Interviewer: The target is a DUF2241 domain-containing protein from Spirochaetota.

Target sequence: MDPASGETDLTILLANLEPVLSARRYVFHLGGEDLWGPQPPVPWATICEEEGTTYILDTDQADSIGLAYRDQWARITLHIHSSLHAVGLTAAVSGVLATNGISANMVAGYFHDHLFIPFAHAARALGLLKQLGECTNTGREDSNHG

Starting minibinder sequence: SNELFKELDSYDGDDGAVAIIQFAVERAEDPPYRDYPEEIYDILDELAEGKISLEEVKKRLKEIFKKVEEEEAQ

Co-folded model of the target and the binder:
């Protein structure tokens, strides 16, 4: 029906990735029990699994309900407006992080993909994702016979 | 220079570490600072691990930025 007229979707997505680090830090919490007190937080995400419910909370939320946590996660949002049907973006992003020994947990929003990275690796992850976009831009310029 | 250092000095509190990381990574990927990215990333790793204070990170980043600016002026 409508082919990618003169461009690849993945090439455009990677060239315009625009990774941005959230001001918040996050924790993943397994809530088999109700976590709510008199003023329950609204989690960043709620993921229902057979073993229990995963809540992604920022550290202010976790502190407000007295949760103990060990691990803290950075959230990097890819500001490119990606489709839920996009192909190859997850593989490219996860691949560069994995090649560099960085764990990443990807959550697809309706508008954007979000990466949860161990906070200790946040700077290097952000830098790698910025480099990924720059390499694609340079290759894109070269592939346009420049 | 003065505007760069003023922006860096404005970051504080619990969210200051994240702000400094984004600030410094953006500079580490651009000229002239991209010739010294490992020193910047090492400082940011220590910050993220809680091993150094925000004030110490600011001091060390400013030292790197000044060093780079002096080398560019030569």

Designer: All structures and binding effects here are computed rather than measured, so they may be mistaken.

Interviewer: What happens when the binder's Asp15 goes to Tyr and Pro32 to Ala?

Designer: The pair is predicted to boost binding, and this design becomes the parent. On helix 2, Asp15 only grazes the target's Ala23 and Arg24, whereas the longer tyrosine rests against Arg24 and hydrogen bonds to it. Loop position 32 makes no lasting contact either way, so tyrosine is the likelier cause, though it isn't tested alone.

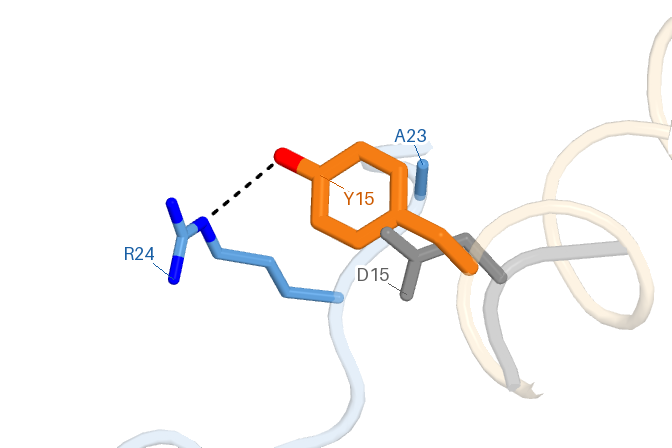
Asp15 to Tyr beside the target's Ala23 and Arg24, with the old side chain gray, the new one orange and target residues blue. Here and below, any dashes link polar atoms that lie close in one sampled model; the discussion ignores those that don't recur across predictions.

Interviewer: How about Glu38 to Tyr with Tyr41 to Phe?

Designer: They are predicted to diminish binding sharply. Both sit on helix 3, where the parent's Glu38 forms a salt bridge with the target's Arg124, and Tyr41 lies against Ala123 and Arg124. The mutations remove a charge and a hydroxyl, but without a reliable pose I can't separate their effects.

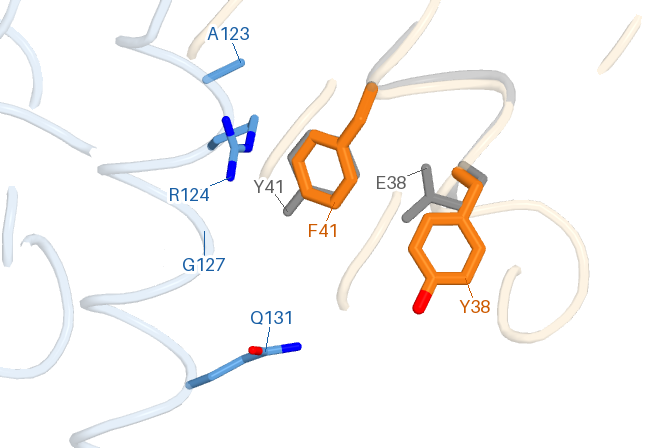
Tyr41 to Phe and Glu38 to Tyr, with the target's Ala123, Arg124, Gly127 and Gln131.

Interviewer: And Asp14 to Glu with Tyr41 to Arg?

Designer: That combination is also predicted to diminish binding greatly, and its placement is uncertain. Asp14, in a loop, merely brushes the target's Arg25. The more drastic mutation replaces Tyr41's ring with a positive charge near the target's Arg124, which could repel it.

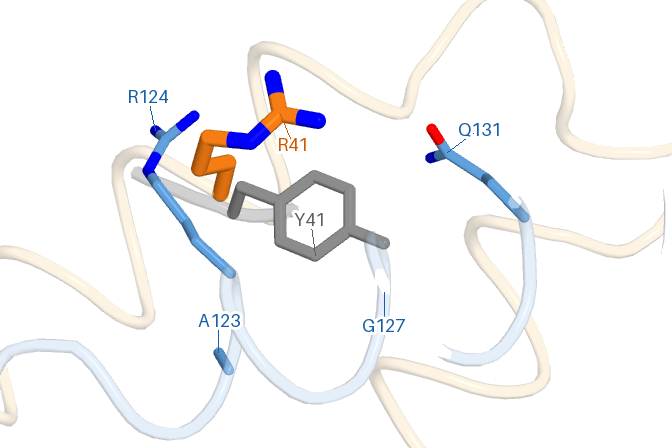
Tyr41 to Arg, overlaid on the parent's pose near the target's Ala123 and Arg124.

Interviewer: What does Val18 to Ala do alone?

Designer: It is predicted to boost binding, giving a new parent. This helix 2 position loses contact with the target's Arg25 but keeps Leu21, Ala23 and Phe119, and the binder's Ala17 now reaches Phe119 too. A smaller side chain may let the helix settle more snugly. That comes despite the binder's Gln22 leaving the target's Leu126, and its Asp14 nearing the target's like-charged Asp60.

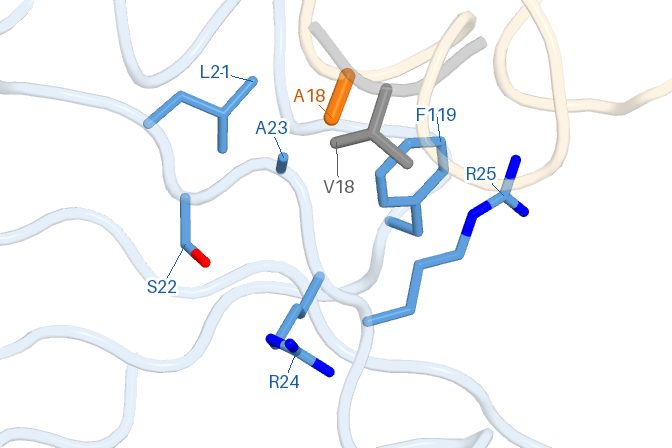
Val18 to Ala among the target's Leu21, Ala23, Arg25 and Phe119.

Interviewer: Take Val25 to Leu, Glu38 to Ile, Asp42 to Glu and Asp45 to His together.

Designer: These are predicted to diminish binding heavily, with no dependable pose. In the parent, all three helix 3 acids pair with the target's Arg124, and only position 42 stays acidic. Leucine also adds bulk on helix 2, where Val25 fits against the target's Ala123, Leu126 and Lys130. Lost charge pairing and crowding are both plausible causes.

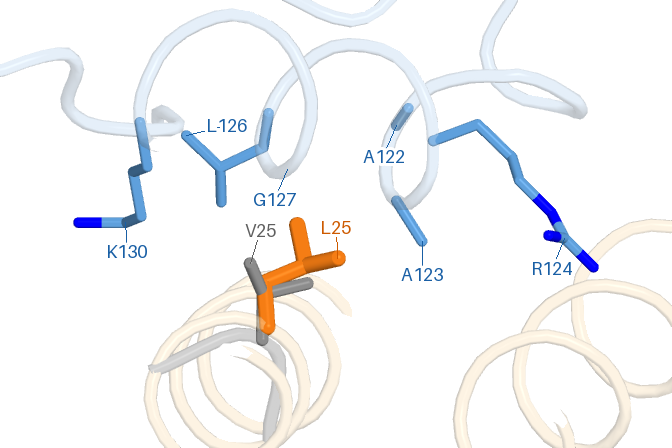
Val25 to Leu, overlaid on the parent's pose near the target's Ala123, Leu126 and Lys130.

Interviewer: What about Gln22 to Ser?

Designer: Serine is predicted to diminish binding. From helix 2, glutamine touches the target's Val20 and Leu21 and hydrogen bonds to the Leu21 backbone. Serine only skims Leu21 and Leu126. It is still polar, but apparently too short to make that bond.

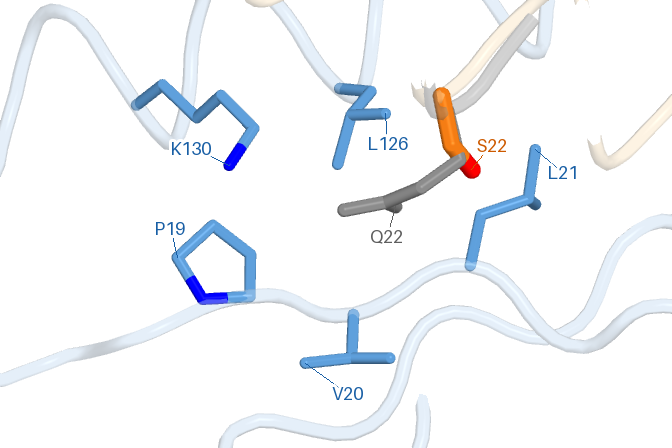
Gln22 to Ser beside the target's Val20, Leu21 and Leu126.

Interviewer: Suppose Glu26 goes to Lys, Tyr41 to Gln, Leu44 to Ile and Ala48 to Gly.

Designer: The set is predicted to diminish binding severely, and no trustworthy pose emerges. Lysine puts a positive charge where Glu26 grazes the target's Lys130. The others alter helix 3, where Tyr41 and Leu44 cover the target's Ala123, and Ala48 meets Phe119 and Ala120. Less nonpolar surface and a helix loosened by glycine could both contribute.

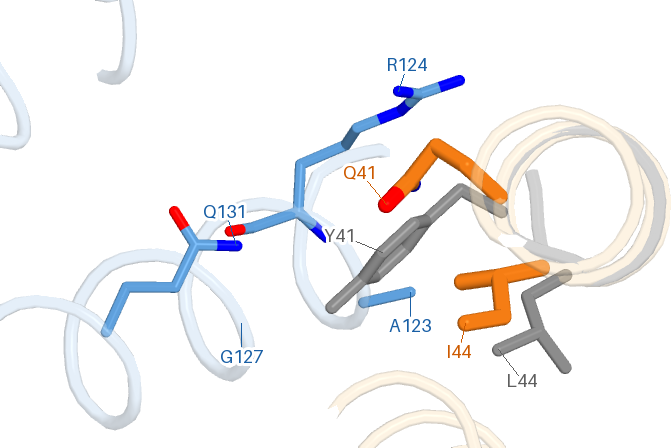
Tyr41 to Gln and Leu44 to Ile, overlaid on the parent's pose near the target's Ala123, Arg124 and Gly127.

Interviewer: How do Tyr15 to Asn, Glu26 to Asp, Pro37 to Ser and Glu55 to Ala fare?

Designer: They are predicted to leave binding about unchanged, so the parent stays. Asn15 keeps the target's Ala23 but loses tyrosine's hydrogen bonds to Arg24 and Asp60. Asp26 gains a salt bridge with the target's Lys130, which the binder's Val25 stops touching. Gains and losses may cancel. Positions 37 and 55, on helices 3 and 4, make no lasting contact.

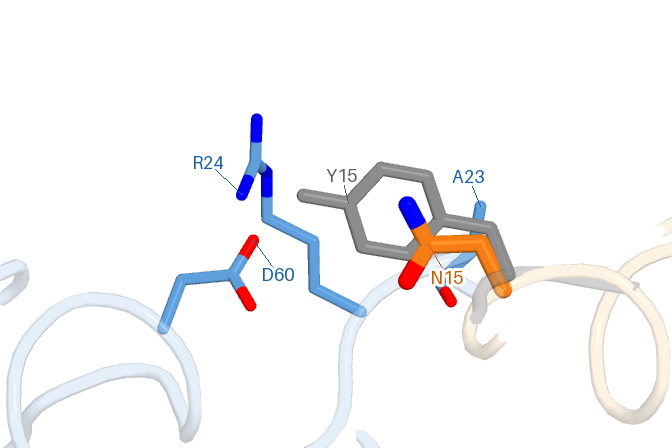
Tyr15 to Asn beside the target's Ala23, Arg24 and Asp60.

Interviewer: Consider Gln22 to Trp, Glu26 to Trp, Glu29 to Tyr and Tyr41 to Gln.

Designer: Together they are predicted to diminish binding steeply, with no clear placement. Large rings line helix 2, replacing the Gln22 and Glu29 side chains that hydrogen bond to the target's Leu21 and Gln131, respectively. They may not fit, although losing Tyr41's ring could matter as much.

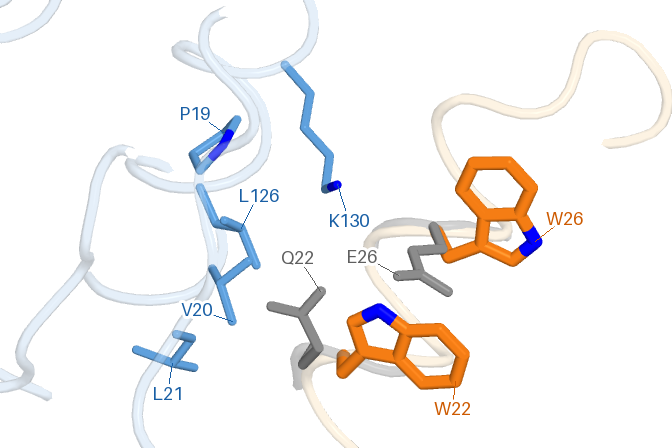
Gln22 to Trp and Glu26 to Trp, overlaid on the parent's pose near the target's Leu21, Leu126 and Lys130.

Interviewer: What comes of Glu26 to Asp, Glu29 to Met, Arg34 to Lys and Pro37 to Ser?

Designer: This design is predicted to boost binding and takes over as parent. Asp26 again pairs with the target's Lys130. Glu29 hydrogen bonds to the target's Gln131 but sits near the negative Glu134; methionine trades that bond for neutral packing along Lys130, Gln131 and Glu134. The binder's Ile21 also gains the target's Ala122, while positions 34 and 37 have no stable contacts. Relieving repulsion may help, but no mutation is isolated.

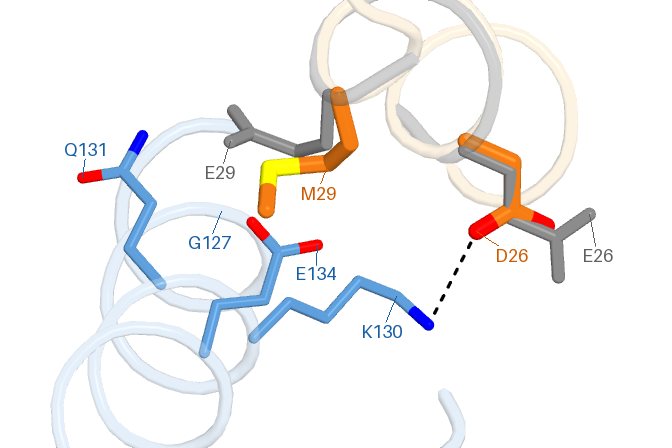
Glu29 to Met and Glu26 to Asp beside the target's Lys130, Gln131 and Glu134.

Interviewer: And Ala17 to Gln by itself?

Designer: That one mutation is predicted to diminish binding greatly. Glutamine hydrogen bonds to the target's Arg25, but this part of helix 2 loses packing: positions 17 and 18 both leave the target's Phe119, and Ile21 leaves its Ala122. The binder's Gln22 gains some packing, yet the close fit allowed by alanine seems worth more.

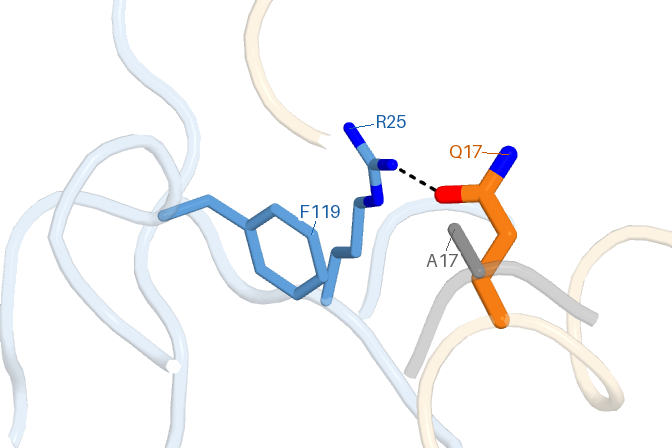
Ala17 to Gln beside the target's Arg25 and Phe119.

Interviewer: What is the effect of Asp45 to Tyr?

Designer: Tyrosine here is predicted to diminish binding. Aspartate lies against the target's Arg124 and forms a salt bridge with it, while the ring rests on Ala120 and His121 instead. The binder's Ile21 also loses the target's Ala122. The new packing apparently doesn't repay the lost charge pair.

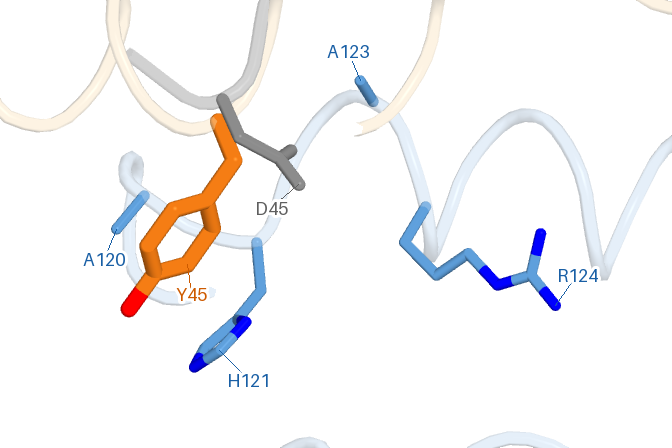
Asp45 to Tyr among the target's Ala120, His121 and Arg124.

Interviewer: How does Tyr15 to Glu compare?

Designer: It is predicted to diminish binding. An acid might seem suited to the target's Arg24, but glutamate touches only Ala23, losing the hydrogen bonds to Arg24 and Asp60. The binder's Ala18 and Ile21 also lose packing. Tyrosine probably benefits from its reach and a hydroxyl that can both donate and accept hydrogen bonds.

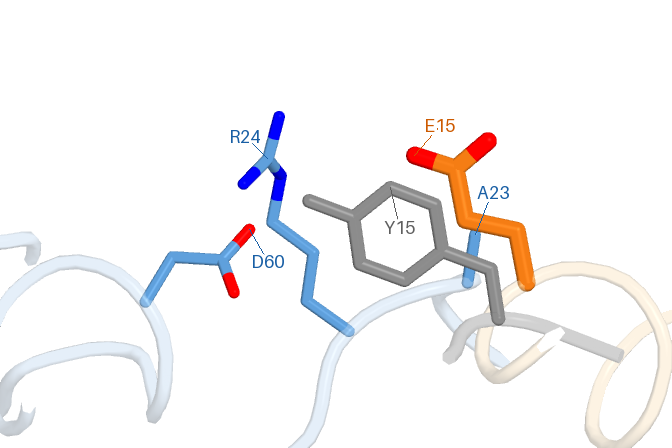
Tyr15 to Glu beside the target's Ala23, Arg24 and Asp60.

Interviewer: What if Ala18 goes to Ile, Gln22 to Ile, Tyr41 to Trp and Ala48 to Phe?

Designer: The result is predicted to diminish binding drastically, without a credible pose. Both alanines sit against the target's Phe119, so enlarging them may crowd it. Tryptophan adds bulk over the target's Ala123 and Gly127, and isoleucine's side chain can't supply Gln22's hydrogen bond.

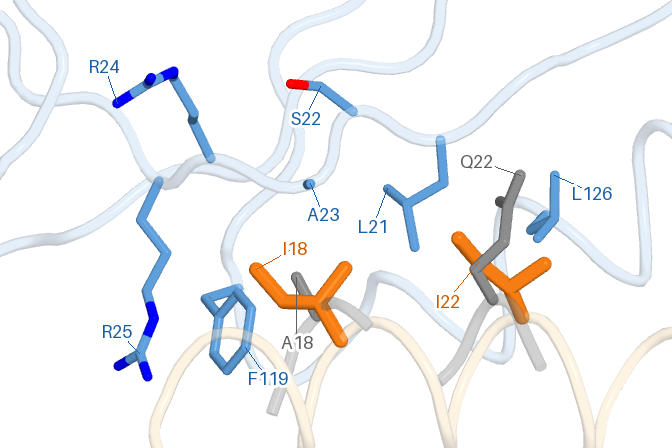
Ala18 to Ile and Gln22 to Ile, with the target's Leu21, Ala23, Phe119 and Leu126.

Interviewer: And Ala18 to Gly, Ile21 to Leu, Tyr41 to Asn and Asp42 to Leu?

Designer: These are predicted to diminish binding by a wide margin. The binder's Gly18 and Ala17 form backbone hydrogen bonds with the target's Ala23, but much else is lost. Leucine at binder position 21 keeps the target's Leu21 and Phe119 but drops Ala122 and Ala123. Positions 41 and 42 disengage, and Tyr15 loses its bond to the target's Arg24. The binder seems to shift at the expense of helix 3.

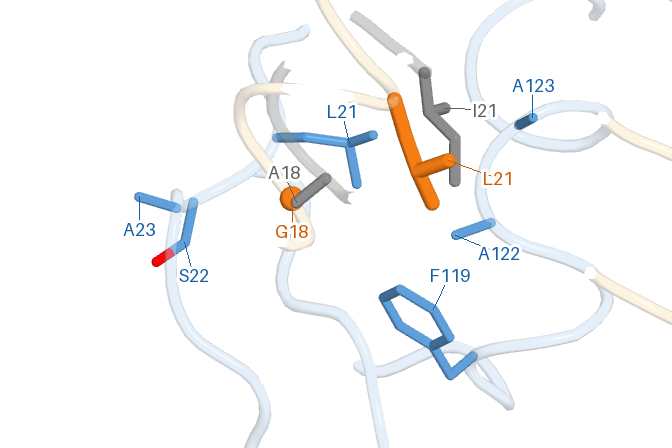
Ile21 to Leu and Ala18 to Gly among the target's Leu21, Ala23, Phe119 and Ala123.

Interviewer: What about Asp45 to Phe with Ala48 to Lys?

Designer: The two are predicted to diminish binding strongly, leaving the pose unresolved. Phenylalanine can't form Asp45's salt bridge with the target's Arg124. Lysine brings length and charge where alanine tucks against the target's nonpolar Phe119 and Ala120. Either could be responsible.

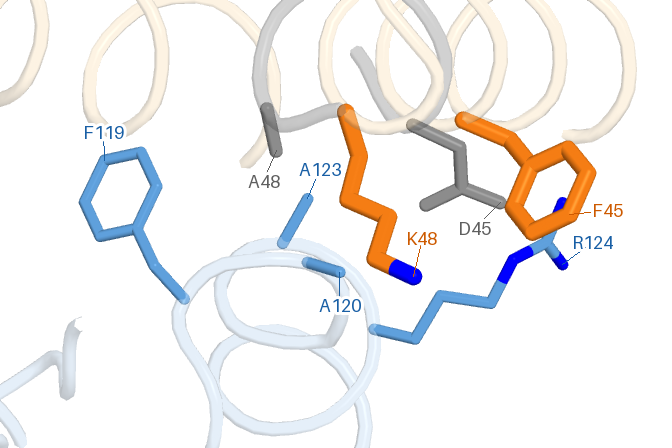
Ala48 to Lys and Asp45 to Phe, overlaid on the parent's pose near the target's Phe119, Ala120 and Arg124.

Interviewer: How do Ala18 to Val and Ala48 to Leu work out?

Designer: They are predicted to diminish binding. Leu48 keeps alanine's contacts and adds the target's Ala123, but Val18 loses the target's Phe119. The binder's Tyr15 also gives up packing on the target's Arg24 and bonding to Asp60. This fits the earlier preference for alanine at 18, though leucine may share the blame.

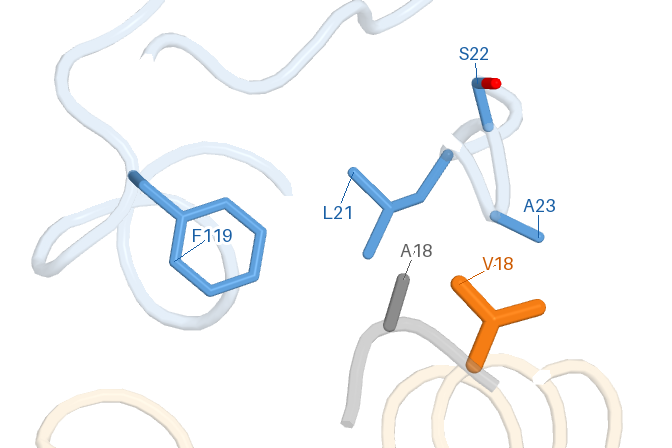
Ala18 to Val among the target's Leu21, Ala23 and Phe119.

Interviewer: Which design is best overall?

Designer: The one combining Asp15 to Tyr, Val18 to Ala, Glu26 to Asp, Glu29 to Met, Pro32 to Ala, Arg34 to Lys and Pro37 to Ser. It is predicted to boost binding greatly over the start, with a confidently modelled interface.

Its sequence: SNELFKELDSYDGDYGAAAIIQFAVDRAMDPAYKDYSEEIYDILDELAEGKISLEEVKKRLKEIFKKVEEEEAQ

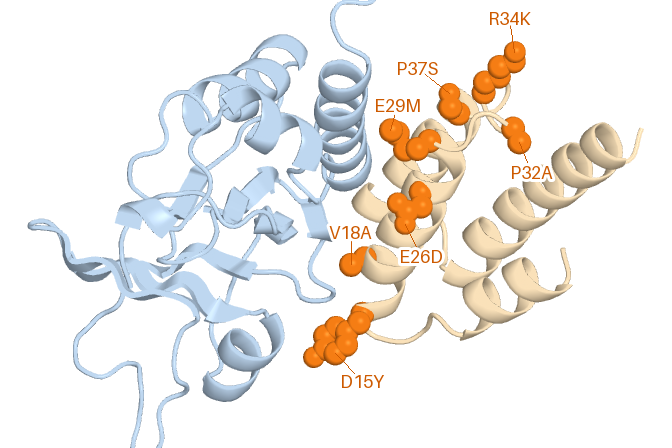
The final complex, with the target pale blue, the binder pale orange and side chains that differ from the start as orange spheres.

Interviewer: So what does this target want from a binder?

Designer: The predictions favor a close nonpolar fit over the target's Leu21, Phe119 and Ala123. The binder supplies it through alanines at 17, 18 and 48, along with Ile21, Val25, Leu44 and Tyr41. Every design replacing Tyr41 fares much worse, though each carries other mutations.

Around that patch, they favor tyrosine at 15 for the target's Arg24 and Asp60, glutamine at 22 for its Leu21 backbone, and acids at 38, 42 and 45 for its Arg124. More tentatively, aspartate at 26 suits the target's Lys130, and neutral methionine at 29 suits the spot beside its Glu134.

They argue against enlarging the alanines near the target's Phe119, shortening Gln22, or giving up the acids around its Arg124. A new hydrogen bond is unlikely to pay if it costs that close fit.